Biochemist: The target is a DUF2867 domain-containing protein from Pseudomonadota, and the binder is a 74-residue minibinder.

Target: MNPLDDILPRFDFRERHSIDISAPDGRIMQAVTAWRSENDPLVRAAIRLRELPARLLGHRRQRTLDLSDFTLLEQQGNSVLIYGLIGAFWQAGYGLCTVPSTDAFLAPRQDDVCKLALGFTIQPGPGRSHRLVTETRVFCVTDRARQRFMPYWYLIRPVSGLIRRRMLAAIRDQSETLRGP

Starting binder: NADEEALIFIWFALLIAPEVFGMAGAGQISLDAVDEFLDVLVELRHLIKNPDLREFYLRKIREMREEVERRRRQ

Predicted starting complex, target first:
């Protein structure tokens, strides 16, 4: 079963990517947790551009959005990592809510926000390889949030896909690199 | 491939421009801030390795600077 079904079974939007990696699952998940957008010039630039309107409006300098801004919701050994965010993601500054725990992420809400779950799962791949699957699910809590988020989701999809494909390739390359004793 | 990635990047950069110009039209930012946005776009040109795509990108930026100047004269 898909582990995201335990965290965010209902969703309005989904994005899924995968890559086959010839490395042990432990090294793959270590590379997932070590991945930083700042290490890819194209990804860093895209995120800088996304965040620039907020900076032009006079908001304080913010660090580039990265996995460290997410809440770790679930980890199953070396096979599953699920992260969560809650916010008004269409806003220039993302409108992030504090999510201190998995229970806080799961709790019912009635405000105009979206819940986002970002999962990384490892499946058997061709031959002796592994398949790393990343899936993003977005559930919009209210109809108003959905109406606001939908145009944003549609407009960002090409760049989001670019980021995901480059991230997976970087994780593969790092995982397949021999690390010394 | 690198050209596909560059096209997606160019498309995304140019997609943000209407938001920035709209913020200026609404009085939320100055036209100087729009020029700052355009300066960032120029800085990022080096991420586009294909010279034809880079020239297309720079031409679009120049068109946006001309629009800023038109708004300043109004």
């Amino acid at each position: 079963m898909n582990p995201l079904d335990d965290i965010l079974p209902r969703f309005d939007f989904r994005e899924r990517h995968s890559i086959d990696i010839s490395a042990p699952d432990g090294r793959i998940m270590q590379a997932v947790t070590a991945w930083r957008s700042e290490n890819d010039p194209l990804v860093r630039a895209a995120i800088r551009l996304r965040e620039l309107p907020a900076r032009l409006l006079g908001h304080r300098r913010q660090r580039t959005l990265d996995l460290s801004d997410f809440t770790l919701l679930e980890q199953q050994g070396n096979s599953v990592l699920i992260y969560g965010l809650i916010g008004a993601f269409w806003q220039a500054g993302y409108g992030l809510c504090t999510v201190p725990s998995t229970d806080a992420f799961l709790a019912p809400r009635q405000d105009d926000v979206c819940k986002l779950a970002l999962g990384f799962t490892i499946q058997p791949g061709p031959g002796r390889s592994h398949r790393l699957v990343t899936e993003t699910r977005v559930f919009c809590v209210t109809d108003r949030a959905r109406q606001r988020f939908m145009p944003y989701w549609y407009l960002i999809r090409p760049v989001s896909g670019l980021i995901r494909r480059r991230m997976l390739a970087a994780i593969r390359d790092q995982s397949e690199t021999l690390r010394g004793p | 491939n690198a050209d596909e990635e560059a096209l997606i990047f160019i498309w995304f950069a140019l997609l943000i421009a209407p938001e920035v110009f709209g913020m200026a039209g609404a009085g939320q930012i100055s036209l100087d801030a729009v020029d700052e946005f355009l300066d960032v776009l120029v800085e990022l040109r080096h991420l586009i390795k294909n010279p034809d795509l880079r020239e297309f990108y720079l031409r679009k930026i120049r068109e946006m600077r001309e629009e800023v100047e038109r708004r300043r004269r109004q």

Where do they meet?

Structural biologist: On a largely hydrophobic helical surface spanning target P41 to L57 and L155 to R166, which the binder covers mainly with helices 1 and 2. Every structure and outcome here is a computational prediction, not an assay result. Each design mutates the best binder so far, called the parent.

Biochemist: After E to A at position 19 and V to I at position 40, how well does it bind?

Structural biologist: Probably far less well. In the parent, helix 1's E19 touches target P53, and helix 2's V40 touches target R48 and L52. This design has no reliable pose, so neither mutation can be singled out.

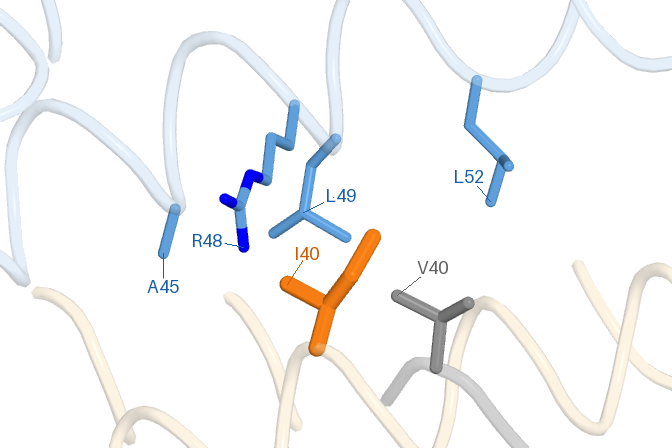
V to I at position 40, with the old side chain gray, the new one orange, and target R48, L49 and L52 blue. Only one of the repeated predictions is pictured each time, with dashes for its possible hydrogen bonds; some don't hold up in repeat predictions, and the text doesn't count them.

Biochemist: Is F to M at position 9 with F to Y at position 12 an improvement or a regression?

Structural biologist: A large predicted regression. Helix 1's position 9 keeps target L42 and A45 but trades L49 for A46 and L162. Position 12 keeps target A46, R50 and V159 and adds L49, which binder L41 loses. Burying tyrosine's hydroxyl may be costly, but its effect isn't isolated.

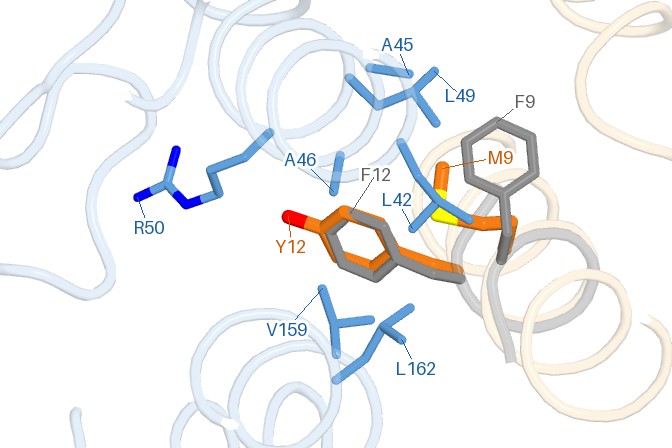
F to M at position 9 and F to Y at position 12, among target L42, A46, L49 and V159.

Biochemist: Which way do I to L at position 8 and L to M at position 44 push binding?

Structural biologist: Sharply downward, in the model. Helix 1's I8 reaches target P158, V159 and L162, whereas leucine reaches only L162. On helix 2, methionine still meets target A45 and L49. That suggests isoleucine's shape matters, though either mutation could contribute.

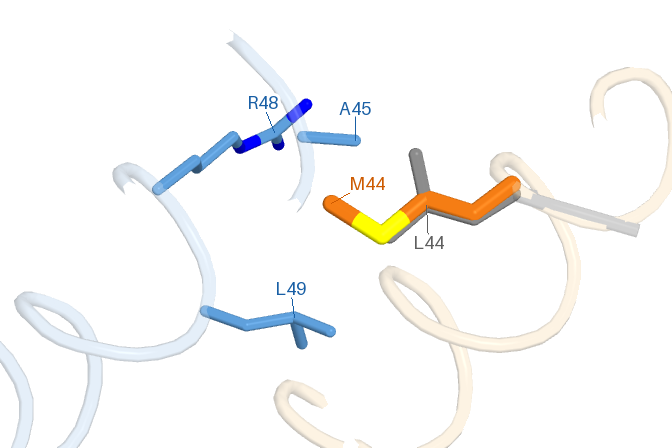
L to M at position 44, beside target A45, R48 and L49.

Biochemist: Is L to V at position 41 an upgrade?

Structural biologist: No, a large predicted downgrade. Leucine on helix 2 rests against target L49, and the valine design finds no convincing pose. Valine is shorter and less suited to helices, so it may support this helix poorly.

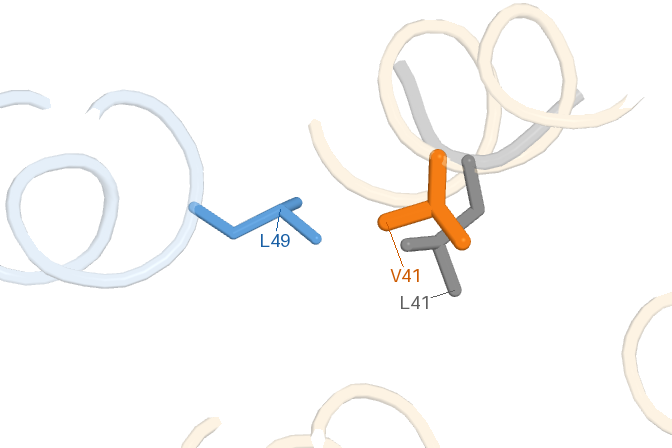
L to V at position 41, laid onto the parent's pose near target L49.

Biochemist: Does E to F at position 5 compromise binding?

Structural biologist: Yes, severely, by prediction. Helix 1's E5 lies against target L162 and forms a salt bridge with R166. Phenylalanine cannot pair with that charge, which may be why the binder's placement becomes uncertain.

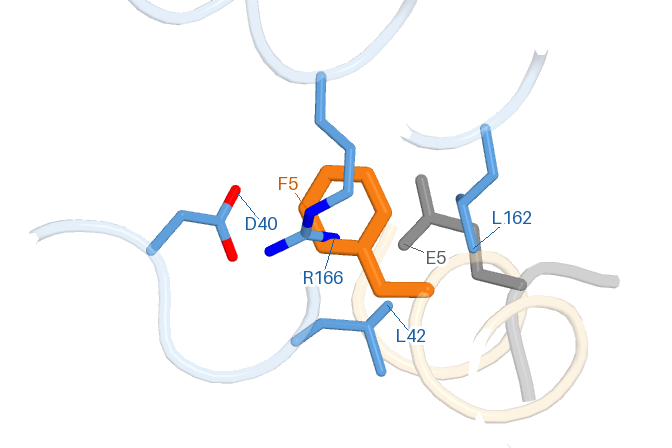
E to F at position 5, laid onto the parent's pose near target L42, L162 and R166.

Biochemist: What is expected from L to A at position 41?

Structural biologist: Probably much weaker binding, again without a dependable pose. Alanine favors helices, so lost bulk better explains both replacements, whether that bulk serves the contact with target L49 or the binder's own fold.

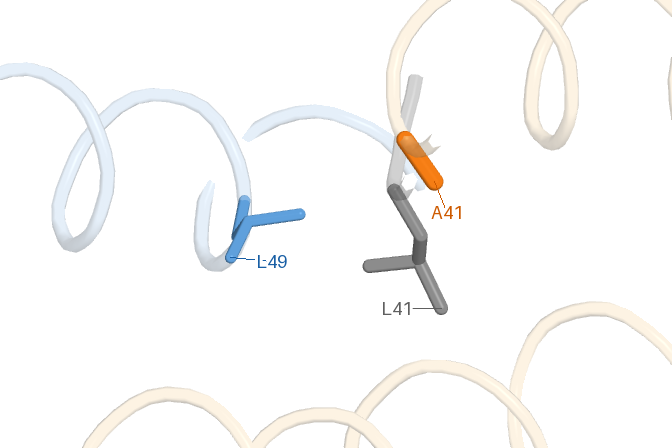
L to A at position 41, beside target L49.

Biochemist: How well does it bind after I to H at position 8?

Structural biologist: Probably far worse than before. No trustworthy pose emerges, but a polar ring plausibly suits the hydrophobic patch of target P158, V159 and L162 less well than isoleucine.

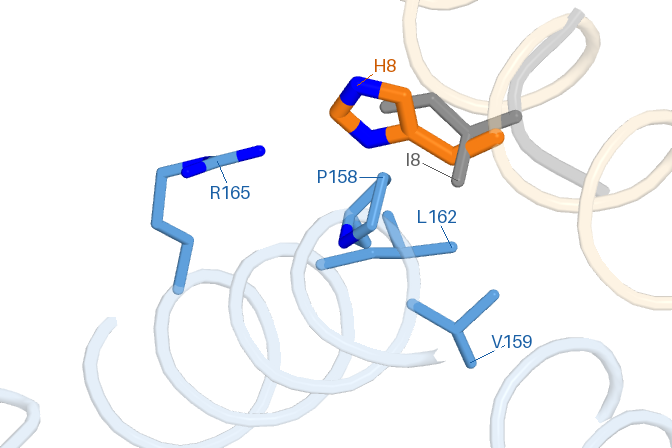
I to H at position 8, near target P158, V159 and L162.

Biochemist: Improvement or regression for I to M at position 8 with I to V at position 16?

Structural biologist: A large computed regression, with the pose unresolved. Helix 1's I16 touches target L49 and P53 in the parent. Valine shortens that side chain, while flexible methionine may fit position 8's patch less snugly. Their effects can't be separated, and the starting binder remains the parent.

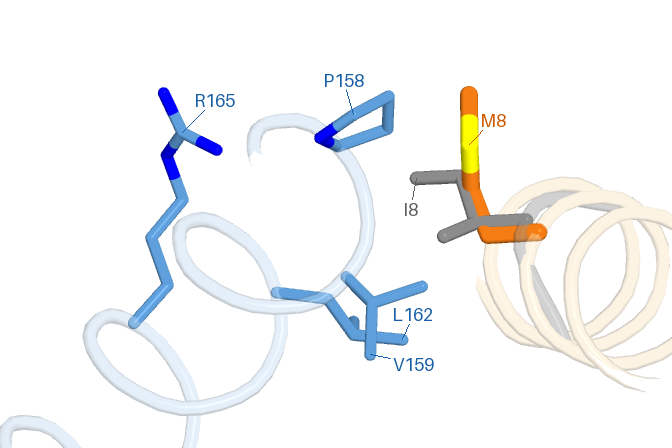
I to M at position 8, near target P158, V159 and L162.

Biochemist: In which direction do W to Y at position 11 and G to D at position 25 move binding?

Structural biologist: Upward, by prediction, and both carry forward. Helix 1's W11 leans on target L155 and P158; tyrosine keeps P158 and hydrogen-bonds to the backbone of L155. Binder E5, F12 and Q28 also gain target L42, L49 and L57, respectively. Position 25, later in that helix, has no lasting target contact either way. The hydrogen bond is a plausible contributor, though not isolated.

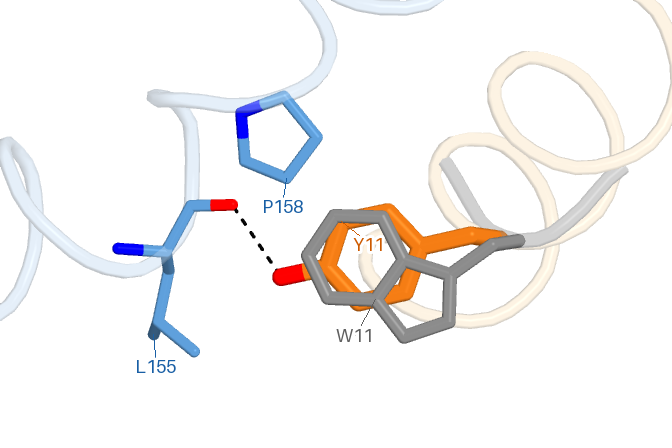
W to Y at position 11, beside target L155 and P158.

Biochemist: Is I to T at position 16 with A to L at position 24 an upgrade?

Structural biologist: Yes, a predicted upgrade, and the new parent. The smaller, more polar threonine keeps target P53 but releases L49, and binder L41 loses L49 too. Binder E5 packs less against target R166. Helix 1's position 24 has no steady hold on the target before or after. These contacts don't explain the gain.

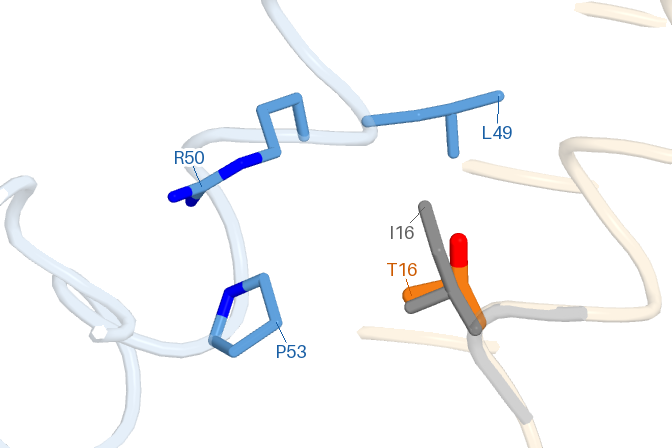
I to T at position 16, near target L49, R50 and P53.

Biochemist: Does P to F at position 18 compromise binding?

Structural biologist: No, modelled binding improves, and the mutation is kept. Neither residue consistently touches the target, and binder Q28 loses target L57. Proline lacks the backbone hydrogen that helices use for bonding, so replacing it may steady helix 1.

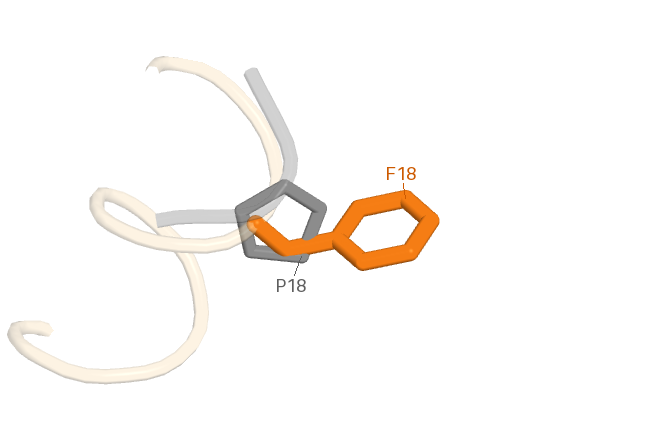
P to F at position 18, with no target residue close enough to draw.

Biochemist: What should we expect from V to I at position 20 and M to L at position 23?

Structural biologist: Probably unchanged binding, so the parent stays. On helix 1, position 20 shifts from target L56 to P53, while position 23 gives up P53 and keeps L57. Binder A33 picks up target L56, so the same surface appears to stay covered.

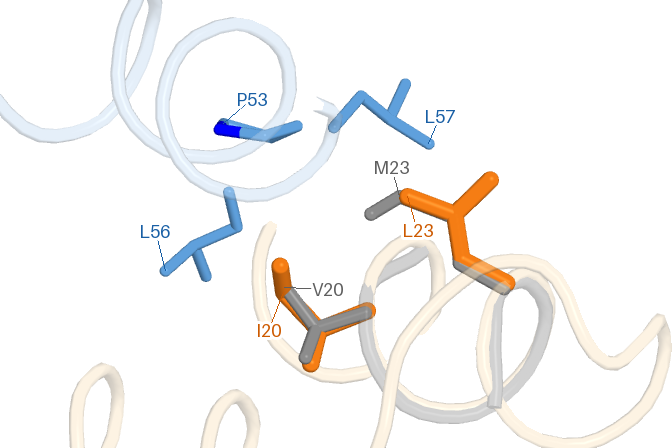
V to I at position 20 and M to L at position 23, beside target P53, L56 and L57.

Biochemist: After L to G at position 44 and L to V at position 47, how well does it bind?

Structural biologist: Probably less well than the parent. Valine retains target P41 and L42, but glycine gives up A45 and L49. Glycine may also loosen helix 2, making it the likelier cause.

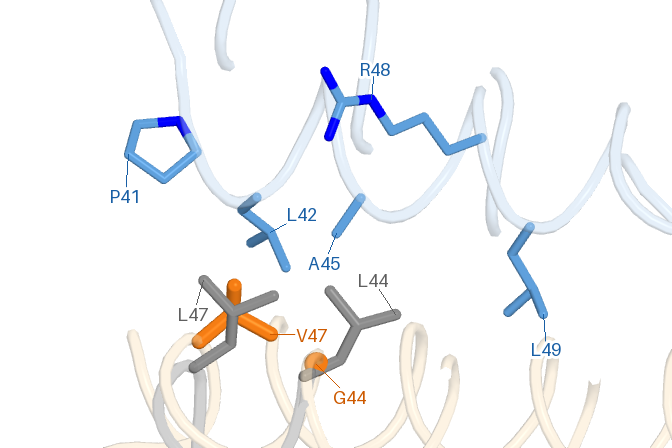
L to G at position 44 and L to V at position 47, near target P41, L42, A45 and L49.

Biochemist: Is F to L at position 9 with M to Q at position 23 an improvement or a regression?

Structural biologist: Neither; it is predicted on par and isn't kept. Leucine holds target L42 but loses A45 and L49. Glutamine preserves target P53 and L57 and adds a hydrogen bond to P53's backbone, while binder Q28 regains target L57. Gains and losses may cancel.

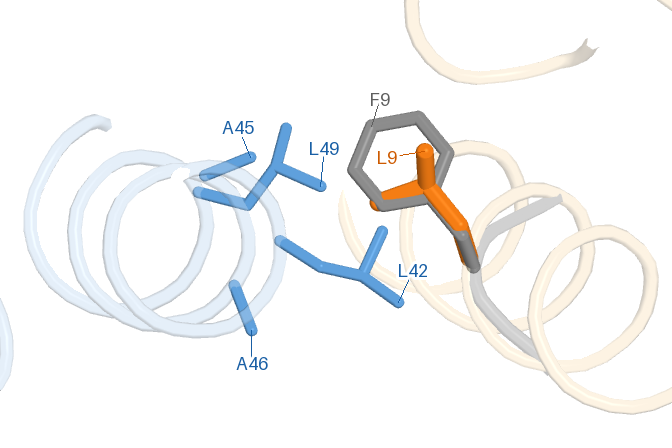
F to L at position 9, near target L42, A45 and L49.

Biochemist: Where does V to A at position 20 push binding?

Structural biologist: Steeply downward, in the model. Alanine loses valine's contact with target L56. Binder T16 slips from target P53 to L49, binder L41 regains that leucine, and binder E5 loses target L42. Valine's bulk may help seat the whole helix.

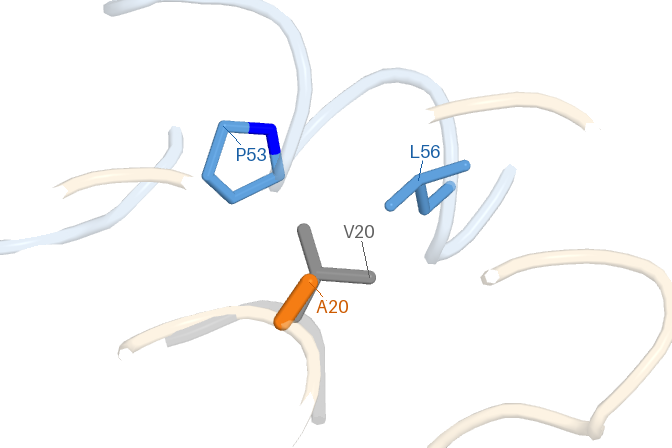
V to A at position 20, beside target P53 and L56.

Biochemist: Is I to V at position 29 with F to L at position 37 an upgrade?

Structural biologist: More of a predicted sidegrade, so the parent stays. Loop position 29 still meets target L56, and helix 2's position 37 still meets target L52. Binder A33 gains target L56, while binder F9 loses target A45. Smaller hydrophobic residues seem sufficient here.

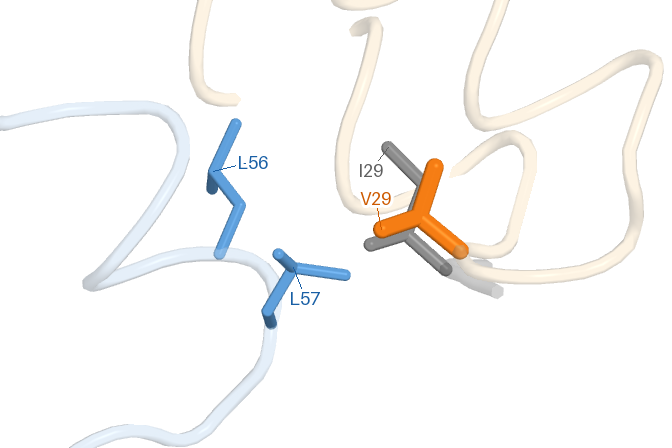
I to V at position 29, beside target L56 and L57.

Biochemist: Which design is best overall?

Structural biologist: The one combining W to Y at position 11, I to T at position 16, P to F at position 18, A to L at position 24 and G to D at position 25. Its predicted binding is far better than the starting binder's, and its interface is confidently modelled.

Final binder: NADEEALIFIYFALLTAFEVFGMLDAGQISLDAVDEFLDVLVELRHLIKNPDLREFYLRKIREMREEVERRRRQ

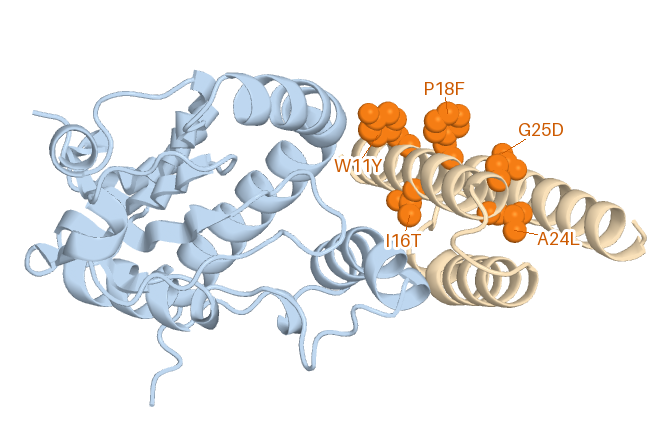
The whole final complex, with the target pale blue, the binder pale orange and the mutated side chains as orange spheres.

Biochemist: So what does this target want from a binder?

Structural biologist: The predictions favor a hydrophobic face built on binder I8, F9, F12, V20, V40, L44 and L47, supported by L41. Around it, binder E5 and E43 pair with target R166 and R48, and binder Y11 bonds to the backbone of target L155. They also favor phenylalanine over proline at binder position 18, away from the interface.

Binder positions 9, 23, 29 and 37 show some latitude in paired mutations. The predictions argue against replacing I8, swapping E5's charge for an aromatic ring, or shrinking V20 or L41, and, less certainly, against tyrosine at position 12 or glycine at position 44.